# Nanobody design against Enterobacter AriR

AriR is a two-component-system connector protein from Enterobacter; the sequence used here may cover just one domain of it. The site is mostly helical, with flanking loops, and mixes hydrophobic side chains with acidic and basic ones.

Target sequence: MSKAMTQQTYNFEALHDKGLAEHFLNAGRHLNGEAEVLGSAIRCILLTGDNLSNKEIILQLIHALEITEEPEACDVIRNTLEIVVGFTRDDI

Starting nanobody (VHH): EVQLVESGGGLVQAGGSLRLSCAASGSDLDFVWERWYRQAPGKQRELVASIIGDSKLYYVDSVKGRFTISRDNAENTLYLQMNSLKPEDTAVYYCWDLDVGGDVSSYWGQGTQVTVSS

Predicted starting complex, target first:
């Protein structure tokens, strides 16, 4: 790969939630850090053999946030989590 | 079905304190993200404080140092300790919880009125 794949990677295309995938693909550089965080969460879920779902992404992001100490890194993870939760609304 | 019951609101003089509670009832609850919001008349609902996981806290600047969010996992109860209250804190306060015990679901409380007189 001659450049980073996070902006147009097949990882976002693996998402069953196509609205979430489009949100990150259309955001461009405004969500570069968040896209990398989401891509890493997706990769971790797929490597463990779990089904890729918004719930698993949320759980992975919460774990990442709990072990991260740098405030700026925490902000990026929290923003990513906000976005994913926004697409994962309960339909009750 | 999950229900959130807020309590602890009321009328208090400026400089006073209140402790809000949000007690959850239901089965298989696993709250991973909890928030307090407030909405003053004619204003948009605003986030006041949140806790993610066990220890990731956020406060809006206007309440830092005065309000403390906390959780009692044994009782599934979220708290907001509000000290040094000001008239501008007057609002309806709402709790919000994200449950992952089953499908991902979010729940809102019905709100509790806090009125701070000058």
């Amino acid at each position: 790969m001659s450049k980073a794949m996070t902006q147009q990677t097949y990882n976002f295309e693996a998402l069953h939630d196509k609205g979430l995938a489009e949100h990150f693909l259309n955001a461009g550089r405004h969500l570069n850090g968040e896209a990398e965080v989401l891509g890493s969460a997706i990769r971790c879920i797929l490597l463990t053999g779990d089904n890729l779902s918004n719930k698993e992404i949320i759980l992975q992001l919460i774990h990442a946030l709990e072990i991260t100490e740098e405030p700026e890194a925490c902000d990026v993870i929290r923003n990513t989590l906000e976005i994913v939760v926004g697409f994962t609304r309960d339909d009750i | 079905e999950v229900q959130l019951v807020e309590s602890g609101g009321g009328l208090v003089q400026a400089g006073g304190s209140l402790r809000l509670s949000c007690a959850a009832s239901g089965s298989d609850l696993d709250f991973v993200w909890e928030r307090w919001y407030r909405q003053a008349p004619g204003k948009q609902r605003e986030l006041v404080a949140s806790i993610i996981g066990d220890s990731k806290l956020y406060y809006v600047d206007s309440v830092k140092g005065r309000f403390t969010i906390s959780r009692d996992n044994a009782e599934n109860t979220l708290y907001l300790q509000m000290n040094s209250l000001k008239p501008e804190d007057t609002a309806v306060y709402y709790c919000w919880d994200l449950d992952v015990g089953g499908d991902v679901s979010s729940y809102w409380g019905q709100g509790t009125q806090v009125t701070v007189s000058s």

Numbering runs sequentially along each chain, without an antibody scheme. All structures and effects on binding are computed, so they are plausible estimates rather than measurements.

In the starting model, the binder's CDR1 lays Trp33 against target Leu81, Glu82 and Val85, and pairs Arg35 with Glu82. CDR2 covers target Ile62, Leu65, Glu66 and Arg78, while CDR3 reaches target Lys55, Ile58, Val85 and Thr88. Each step mutates the incumbent, the best design so far, and is judged against it.

## Step 1: Gly53→Ser/Val104→Ile

Should Gly53→Ser/Val104→Ile be made, recognition of the target is predicted to deteriorate. In the incumbent, CDR2 Gly53 grazes target Ile62 and Glu66, and CDR3 Val104 rests on target Lys55, Ile58 and Thr88. Both mutations add bulk, but the variant cannot be placed reliably, so the cause is unclear. The starting design stays.

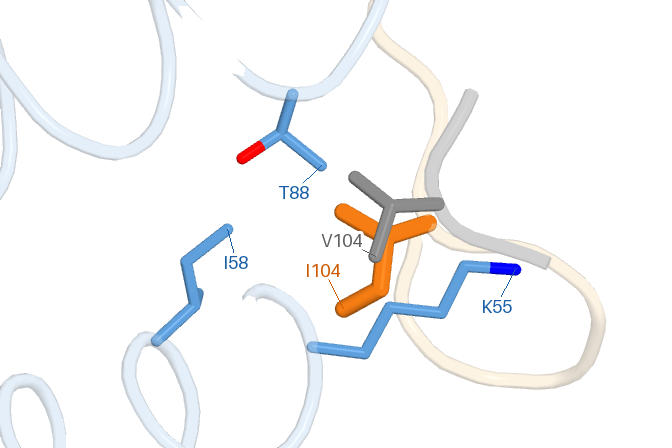
Val104→Ile beside target Lys55, Ile58 and Thr88, with the old side chain gray, the new one orange and target residues blue. These views use one predicted model apiece and draw its polar contacts as dashes; the discussion ignores those that don't recur across predictions.

## Step 2: Ser106→Ala

Relative to the incumbent, Ser106→Ala seems to leave predicted complex formation unaffected. This CDR3 serine only brushes target Asp90, while alanine leans on target Arg89. The hydroxyl apparently contributes little here, and the mutation is not kept.

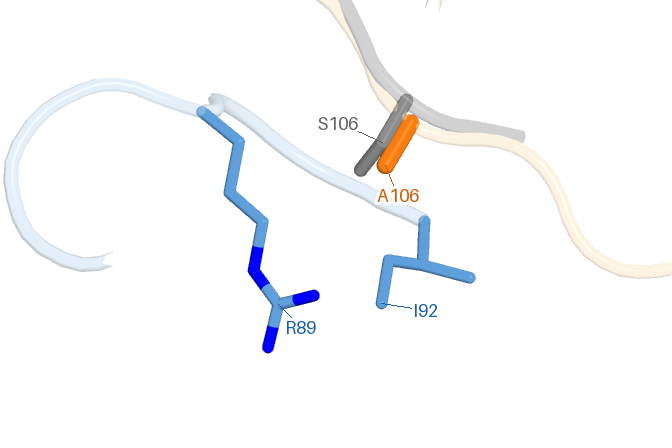
Ser106→Ala with target Arg89 and Ile92.

## Step 3: Arg35→Lys/Asp54→Lys

The flag on Arg35→Lys/Asp54→Lys is a possible gain in predicted affinity. In CDR1, Lys35 preserves the salt bridge to target Glu82. In CDR2, Lys54 keeps the backbone hydrogen bond to target Glu66 while removing a negative charge beside that glutamate. Binder Tyr58 also settles against target Arg78. Relief of repulsion is a plausible reason, though neither mutation is tested alone. Both carry forward.

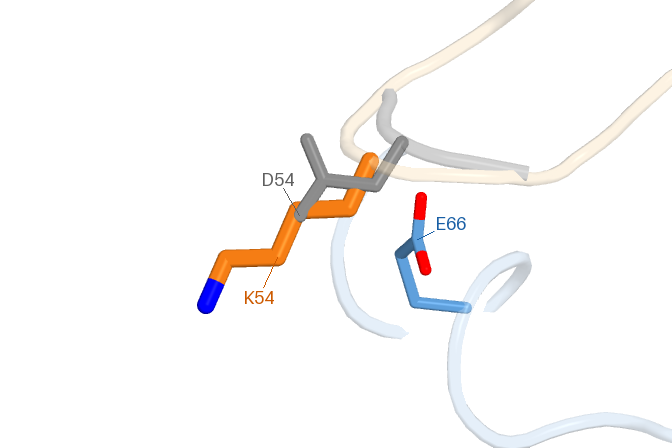
Asp54→Lys next to target Glu66.

## Step 4: Gly102→Asp

If Gly102→Asp is made, modelled recognition continues essentially unaltered. CDR3 Gly102 hydrogen-bonds to target Lys55 through its backbone, whereas aspartate hardly reaches the lysine despite their opposite charges. Binder Val100 trades its own backbone bond for packing, and Gly101 bonds to Lys55 instead, which may compensate. The incumbent stands.

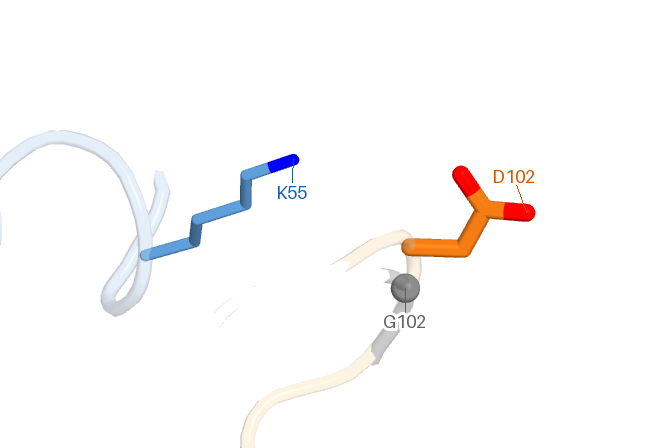
Gly102→Asp near target Lys55.

## Step 5: Tyr58→His/Ser106→Ala

Compared with the incumbent, Tyr58→His/Ser106→Ala appears neutral for modelled complex formation. In CDR2, histidine retains tyrosine's packing on target Arg78 and adds a hydrogen bond to it. Ala106 swaps serine's glancing contact with target Asp90 and Ile92 for packing on Arg89. These additions bring no net benefit, and neither mutation is retained.

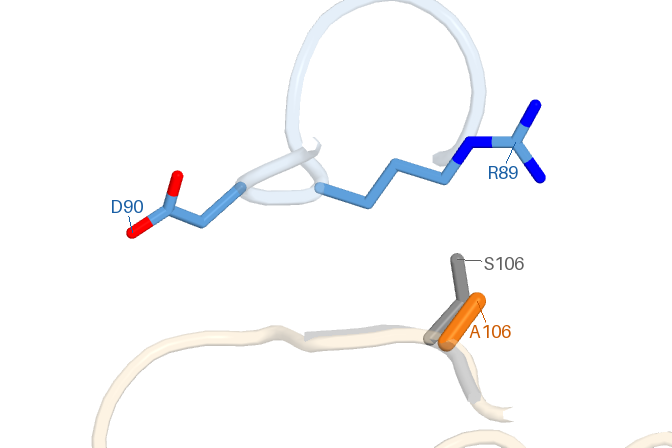
Ser106→Ala with target Arg89 and Asp90.

## Step 6: Ser106→Ala

Ser106→Ala, now alone on the design from step 3, is flagged as a possible no-op for predicted affinity. Serine and alanine both just skim target Asp90 and Ile92. The earlier Arg89 contact does not recur, suggesting that this edge of the interface is loosely defined. Ser106 stays.

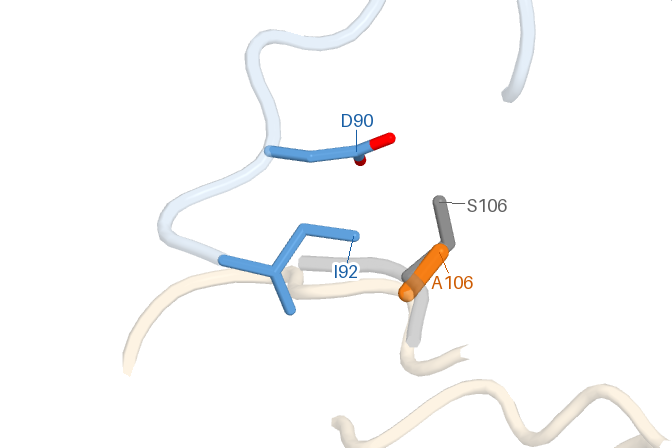
Ser106→Ala with target Asp90 and Ile92.

## Step 7: Ile52→Thr/Ser105→Asn

Should Ile52→Thr/Ser105→Asn be made, recognition is expected to improve. CDR2 Ile52 touches target Ile62, Leu65, Arg78 and Leu81; the smaller, more polar threonine keeps only Ile62 and Leu65. In CDR3, Ser105 lies against target Asp90, while asparagine has no stable partner. These lost contacts do not explain the gain, and neither mutation can be credited separately. The variant becomes the incumbent.

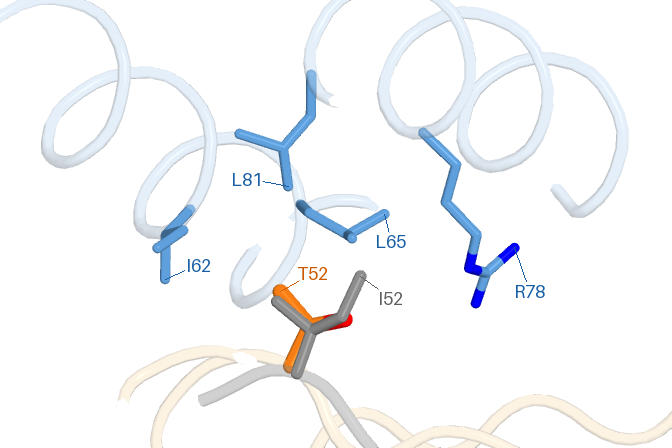
Ile52→Thr among target Ile62, Leu65, Arg78 and Leu81.

## Step 8: Leu57→Phe/Ser106→Gly

Relative to the incumbent, Leu57→Phe/Ser106→Gly seems to disfavor complex formation in the model. CDR2 position 57 keeps its backbone hydrogen bond to target Arg78. Ser106, which in this incumbent hydrogen-bonds to target Arg89, becomes a glycine that scarcely meets it. That lost bond, a floppier loop or the bulkier phenylalanine could be responsible. Both mutations are dropped.

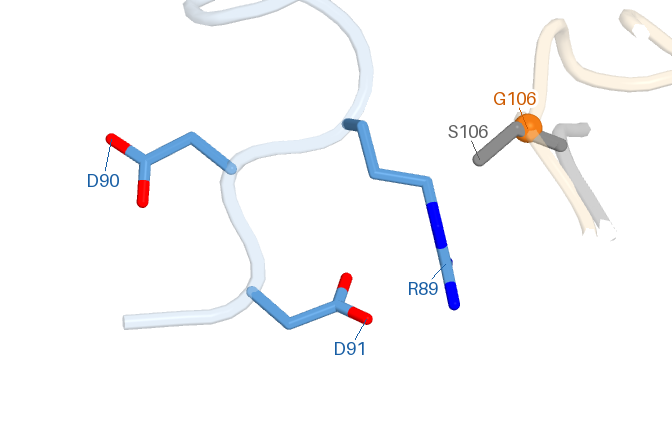
Ser106→Gly with target Arg89, Asp90 and Asp91.

## Step 9: Leu98→Val/Val100→Asp

The flag on Leu98→Val/Val100→Asp is a possible large loss of predicted affinity. In the incumbent's CDR3, Leu98 packs against target Val85 and the Val100 backbone bonds to target Lys55. The variant has no dependable binding pose. Shortening one hydrophobic side chain and charging another may both be costly beside this largely nonpolar surface. The incumbent is unchanged.

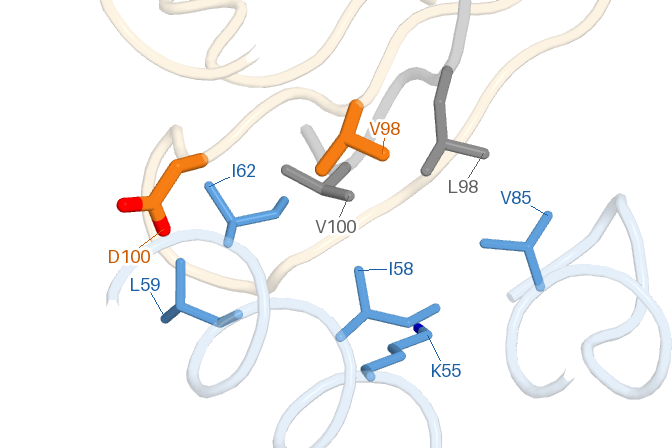
Leu98→Val/Val100→Asp with target Lys55, Ile58, Leu59, Ile62 and Val85.

## Step 10: Gly53→Arg

With Gly53→Arg, recognition is predicted to improve. Where glycine only grazes target Ile62 and Glu66, arginine makes a backbone hydrogen bond to Glu66. Binder Thr52 leaves target Leu65 to pack against and hydrogen-bond with Glu66, and binder Trp33 gains contact with Ile62. No new salt bridge appears, so the benefit probably comes from a reseated CDR2, perhaps helped by positive charge near the glutamate. Arg53 carries forward.

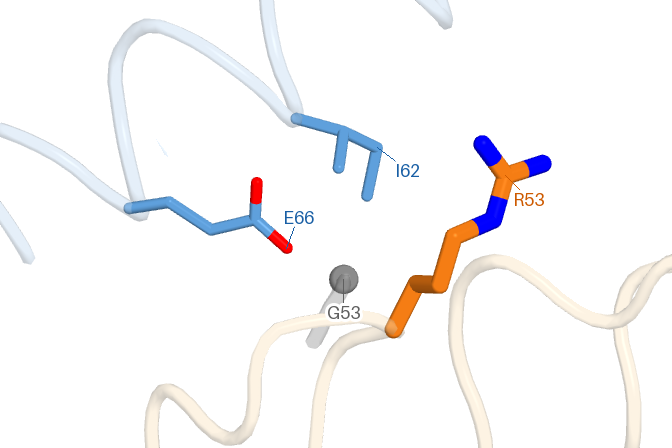
Gly53→Arg beside target Ile62 and Glu66.

## Step 11: Tyr58→Pro

Against the incumbent, Tyr58→Pro appears to disfavor predicted complex formation. Tyrosine's packing on target Arg78 dwindles to a faint touch. Binder Arg53 loses its bond to target Glu66, and Thr52 replaces Lys56 against target Leu65. Proline lacks both an aromatic face and a backbone NH, and may distort CDR2. Tyr58 stays.

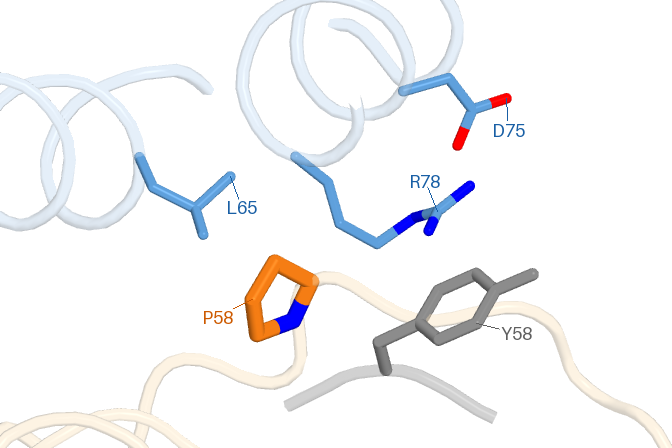
Tyr58→Pro with target Leu65, Asp75 and Arg78.

## Step 12: Val100→Ile/Ser106→Thr

Val100→Ile/Ser106→Thr is flagged as probably making no difference to predicted affinity. Isoleucine reproduces valine's backbone bond to target Lys55 and its packing on target Leu59, as suits a conservative hydrophobic swap. Ser106 now hydrogen-bonds to target Asp90; threonine gives this up and rests on Arg89, at no evident net cost. Neither is adopted.

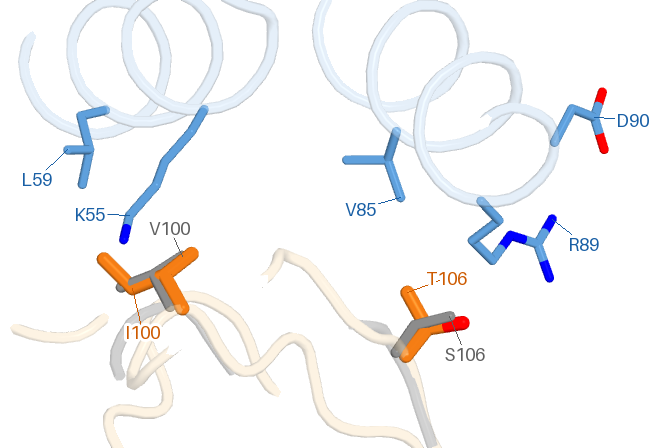
Val100→Ile/Ser106→Thr with target Lys55, Leu59, Val85, Arg89 and Asp90.

## Step 13: Ser50→Gly/Tyr58→Leu

Should Ser50→Gly/Tyr58→Leu be made, modelled recognition deteriorates sharply. CDR2 position 50 loses its marginal contact with target Arg78, and Leu58 packs on target Leu65 instead of Arg78. Binder Thr52 leaves target Ile62, and Arg53 again loses its bond to Glu66. The echo of step 11 suggests that an aromatic ring on Arg78 helps seat CDR2, though Gly50 may also destabilize the strand. The pair is discarded.

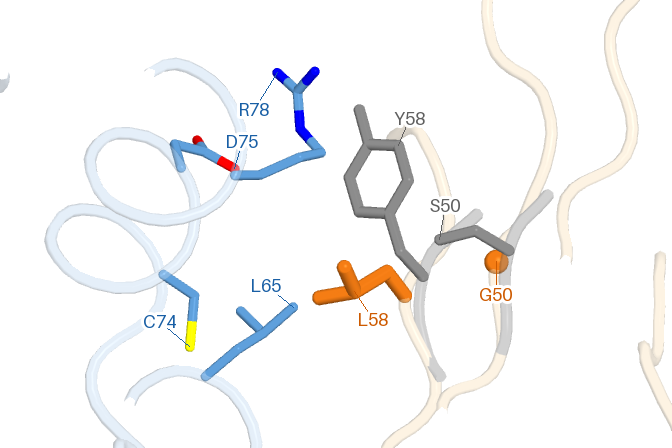
Ser50→Gly/Tyr58→Leu with target Leu65, Cys74, Asp75 and Arg78.

## Step 14: Lys35→His/Lys56→Leu

Relative to the incumbent, Lys35→His/Lys56→Leu seems to strongly disfavor complex formation, and the prediction settles on no trustworthy pose. Lys35 supplies the salt bridge to target Glu82. CDR2 Lys56 lies along target Leu65 and Glu66 and hydrogen-bonds to the backbone of target Thr68. Histidine is shorter and mostly neutral, and leucine's side chain cannot hydrogen-bond, so either loss could matter. Both lysines remain.

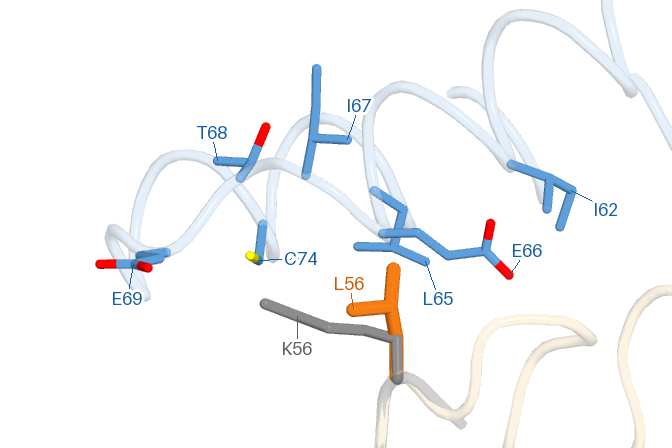
Lys56→Leu, overlaid on the incumbent's pose, with target Ile62, Leu65, Glu66, Thr68 and neighbors.

## Step 15: Thr52→Arg/Lys56→Val

The flag on Thr52→Arg/Lys56→Val is a possible steep drop in predicted affinity. Thr52 fits against target Ile62 and hydrogen-bonds to Glu66, in a space arginine may overfill. Valine cannot reproduce Lys56's bond to the target Thr68 backbone. These reasons are tentative, since the variant has no reliable placement and both positions change together. The incumbent holds.

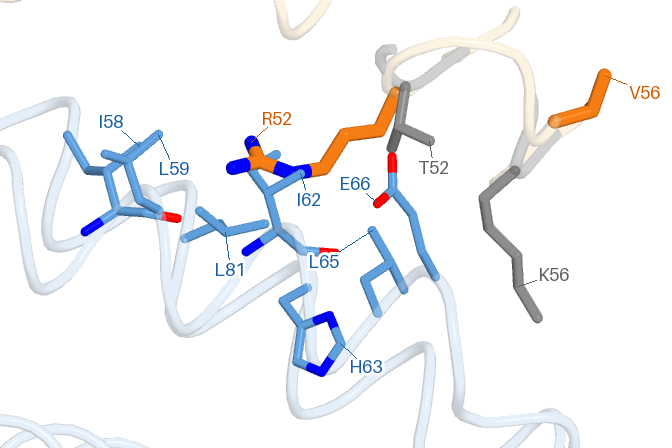
Thr52→Arg/Lys56→Val, overlaid on the incumbent's pose, with target Ile62, Leu65, Glu66 and neighbors.

## Step 16: Tyr58→His/Ser106→Leu

If Tyr58→His/Ser106→Leu is made, recognition is expected to continue much as before. Histidine again packs against and hydrogen-bonds to target Arg78, consistent with a preference for an aromatic ring. Leu106 gives up serine's bonds to target Asp90 and just brushes Asp91, while binder Trp96 loses contact with target Val85. Neither mutation is kept.

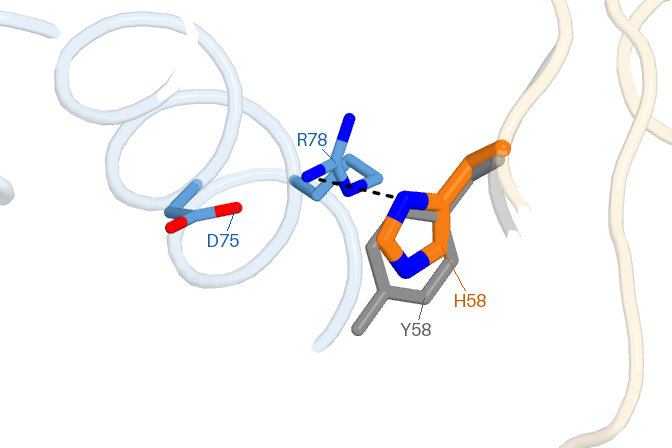
Tyr58→His with target Asp75 and Arg78.

## Step 17: Val32→Phe/Gly102→Ser

Compared with the incumbent, Val32→Phe/Gly102→Ser seems to disfavor modelled complex formation. In CDR1, Phe32 adds target Leu59 to valine's contact with Ile62, but binder Trp33 and Thr52 both lose Ile62. Binder Lys56 gains a bond to the target Leu65 backbone. The backbone bonds to target Lys55 shift from binder positions 100 and 102 to Gly101, as in the neutral step 4. Crowding by phenylalanine is therefore the likelier cause, though it is not isolated. The pair is not retained.

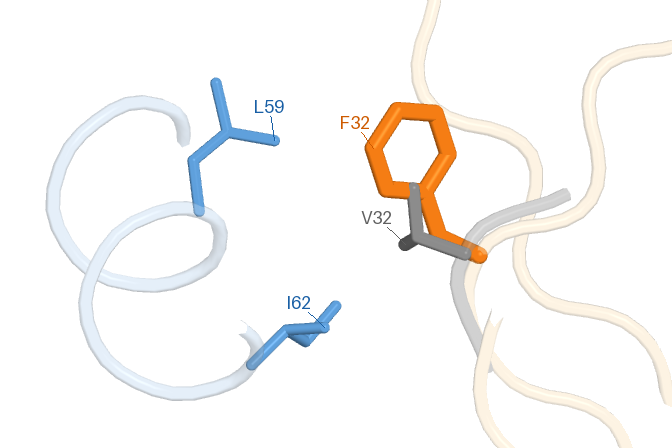
Val32→Phe with target Leu59 and Ile62.

## The resulting design and the target's preferences

The best design overall comes from step 10 and carries Arg35→Lys/Ile52→Thr/Gly53→Arg/Asp54→Lys/Ser105→Asn. Its predicted binding is far better than the starting nanobody's, and its interface is modelled with confidence.

Final sequence: EVQLVESGGGLVQAGGSLRLSCAASGSDLDFVWEKWYRQAPGKQRELVASITRKSKLYYVDSVKGRFTISRDNAENTLYLQMNSLKPEDTAVYYCWDLDVGGDVNSYWGQGTQVTVSS

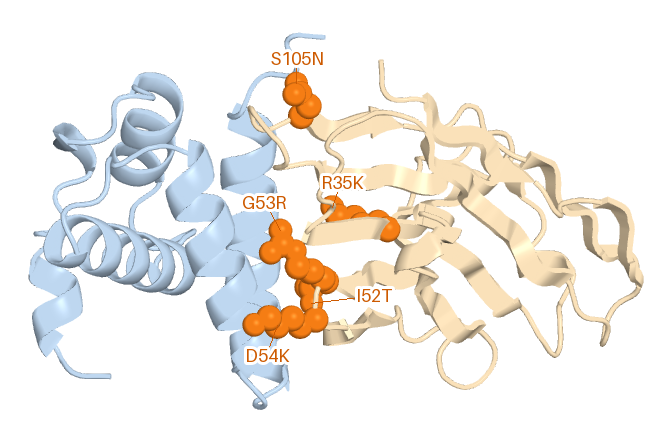
The final complex, with the target pale blue, the binder pale orange and side chains that differ from the start as orange spheres.

The predictions favor a basic CDR2 around target Glu66: a compact threonine at binder position 52, Arg53 and Lys54 bonding through their backbones, and Lys56 reaching the target Thr68 backbone. They also favor a positive side chain at binder position 35 for target Glu82, and tyrosine or histidine at binder position 58 against target Arg78.

Hydrophobic contacts carry much of the rest. Binder Val32 and Trp33 share target Ile62, binder Trp33, Trp96 and Leu98 cover target Val85, and binder Val104 rests by target Ile58. Binder position 100 accepts valine or isoleucine against target Leu59, while the CDR3 backbone holds target Lys55. Binder position 106 accepts alanine, threonine or leucine with no predicted gain.

The predictions argue against proline at binder position 58. Less certainly, because these mutations come in pairs, they discourage acid at binder positions 54 or 100, large side chains at 32 or 52, glycine at 50 or 106, leucine at 58, a shorter side chain at 98, and losing the positive charge at 35 or 56.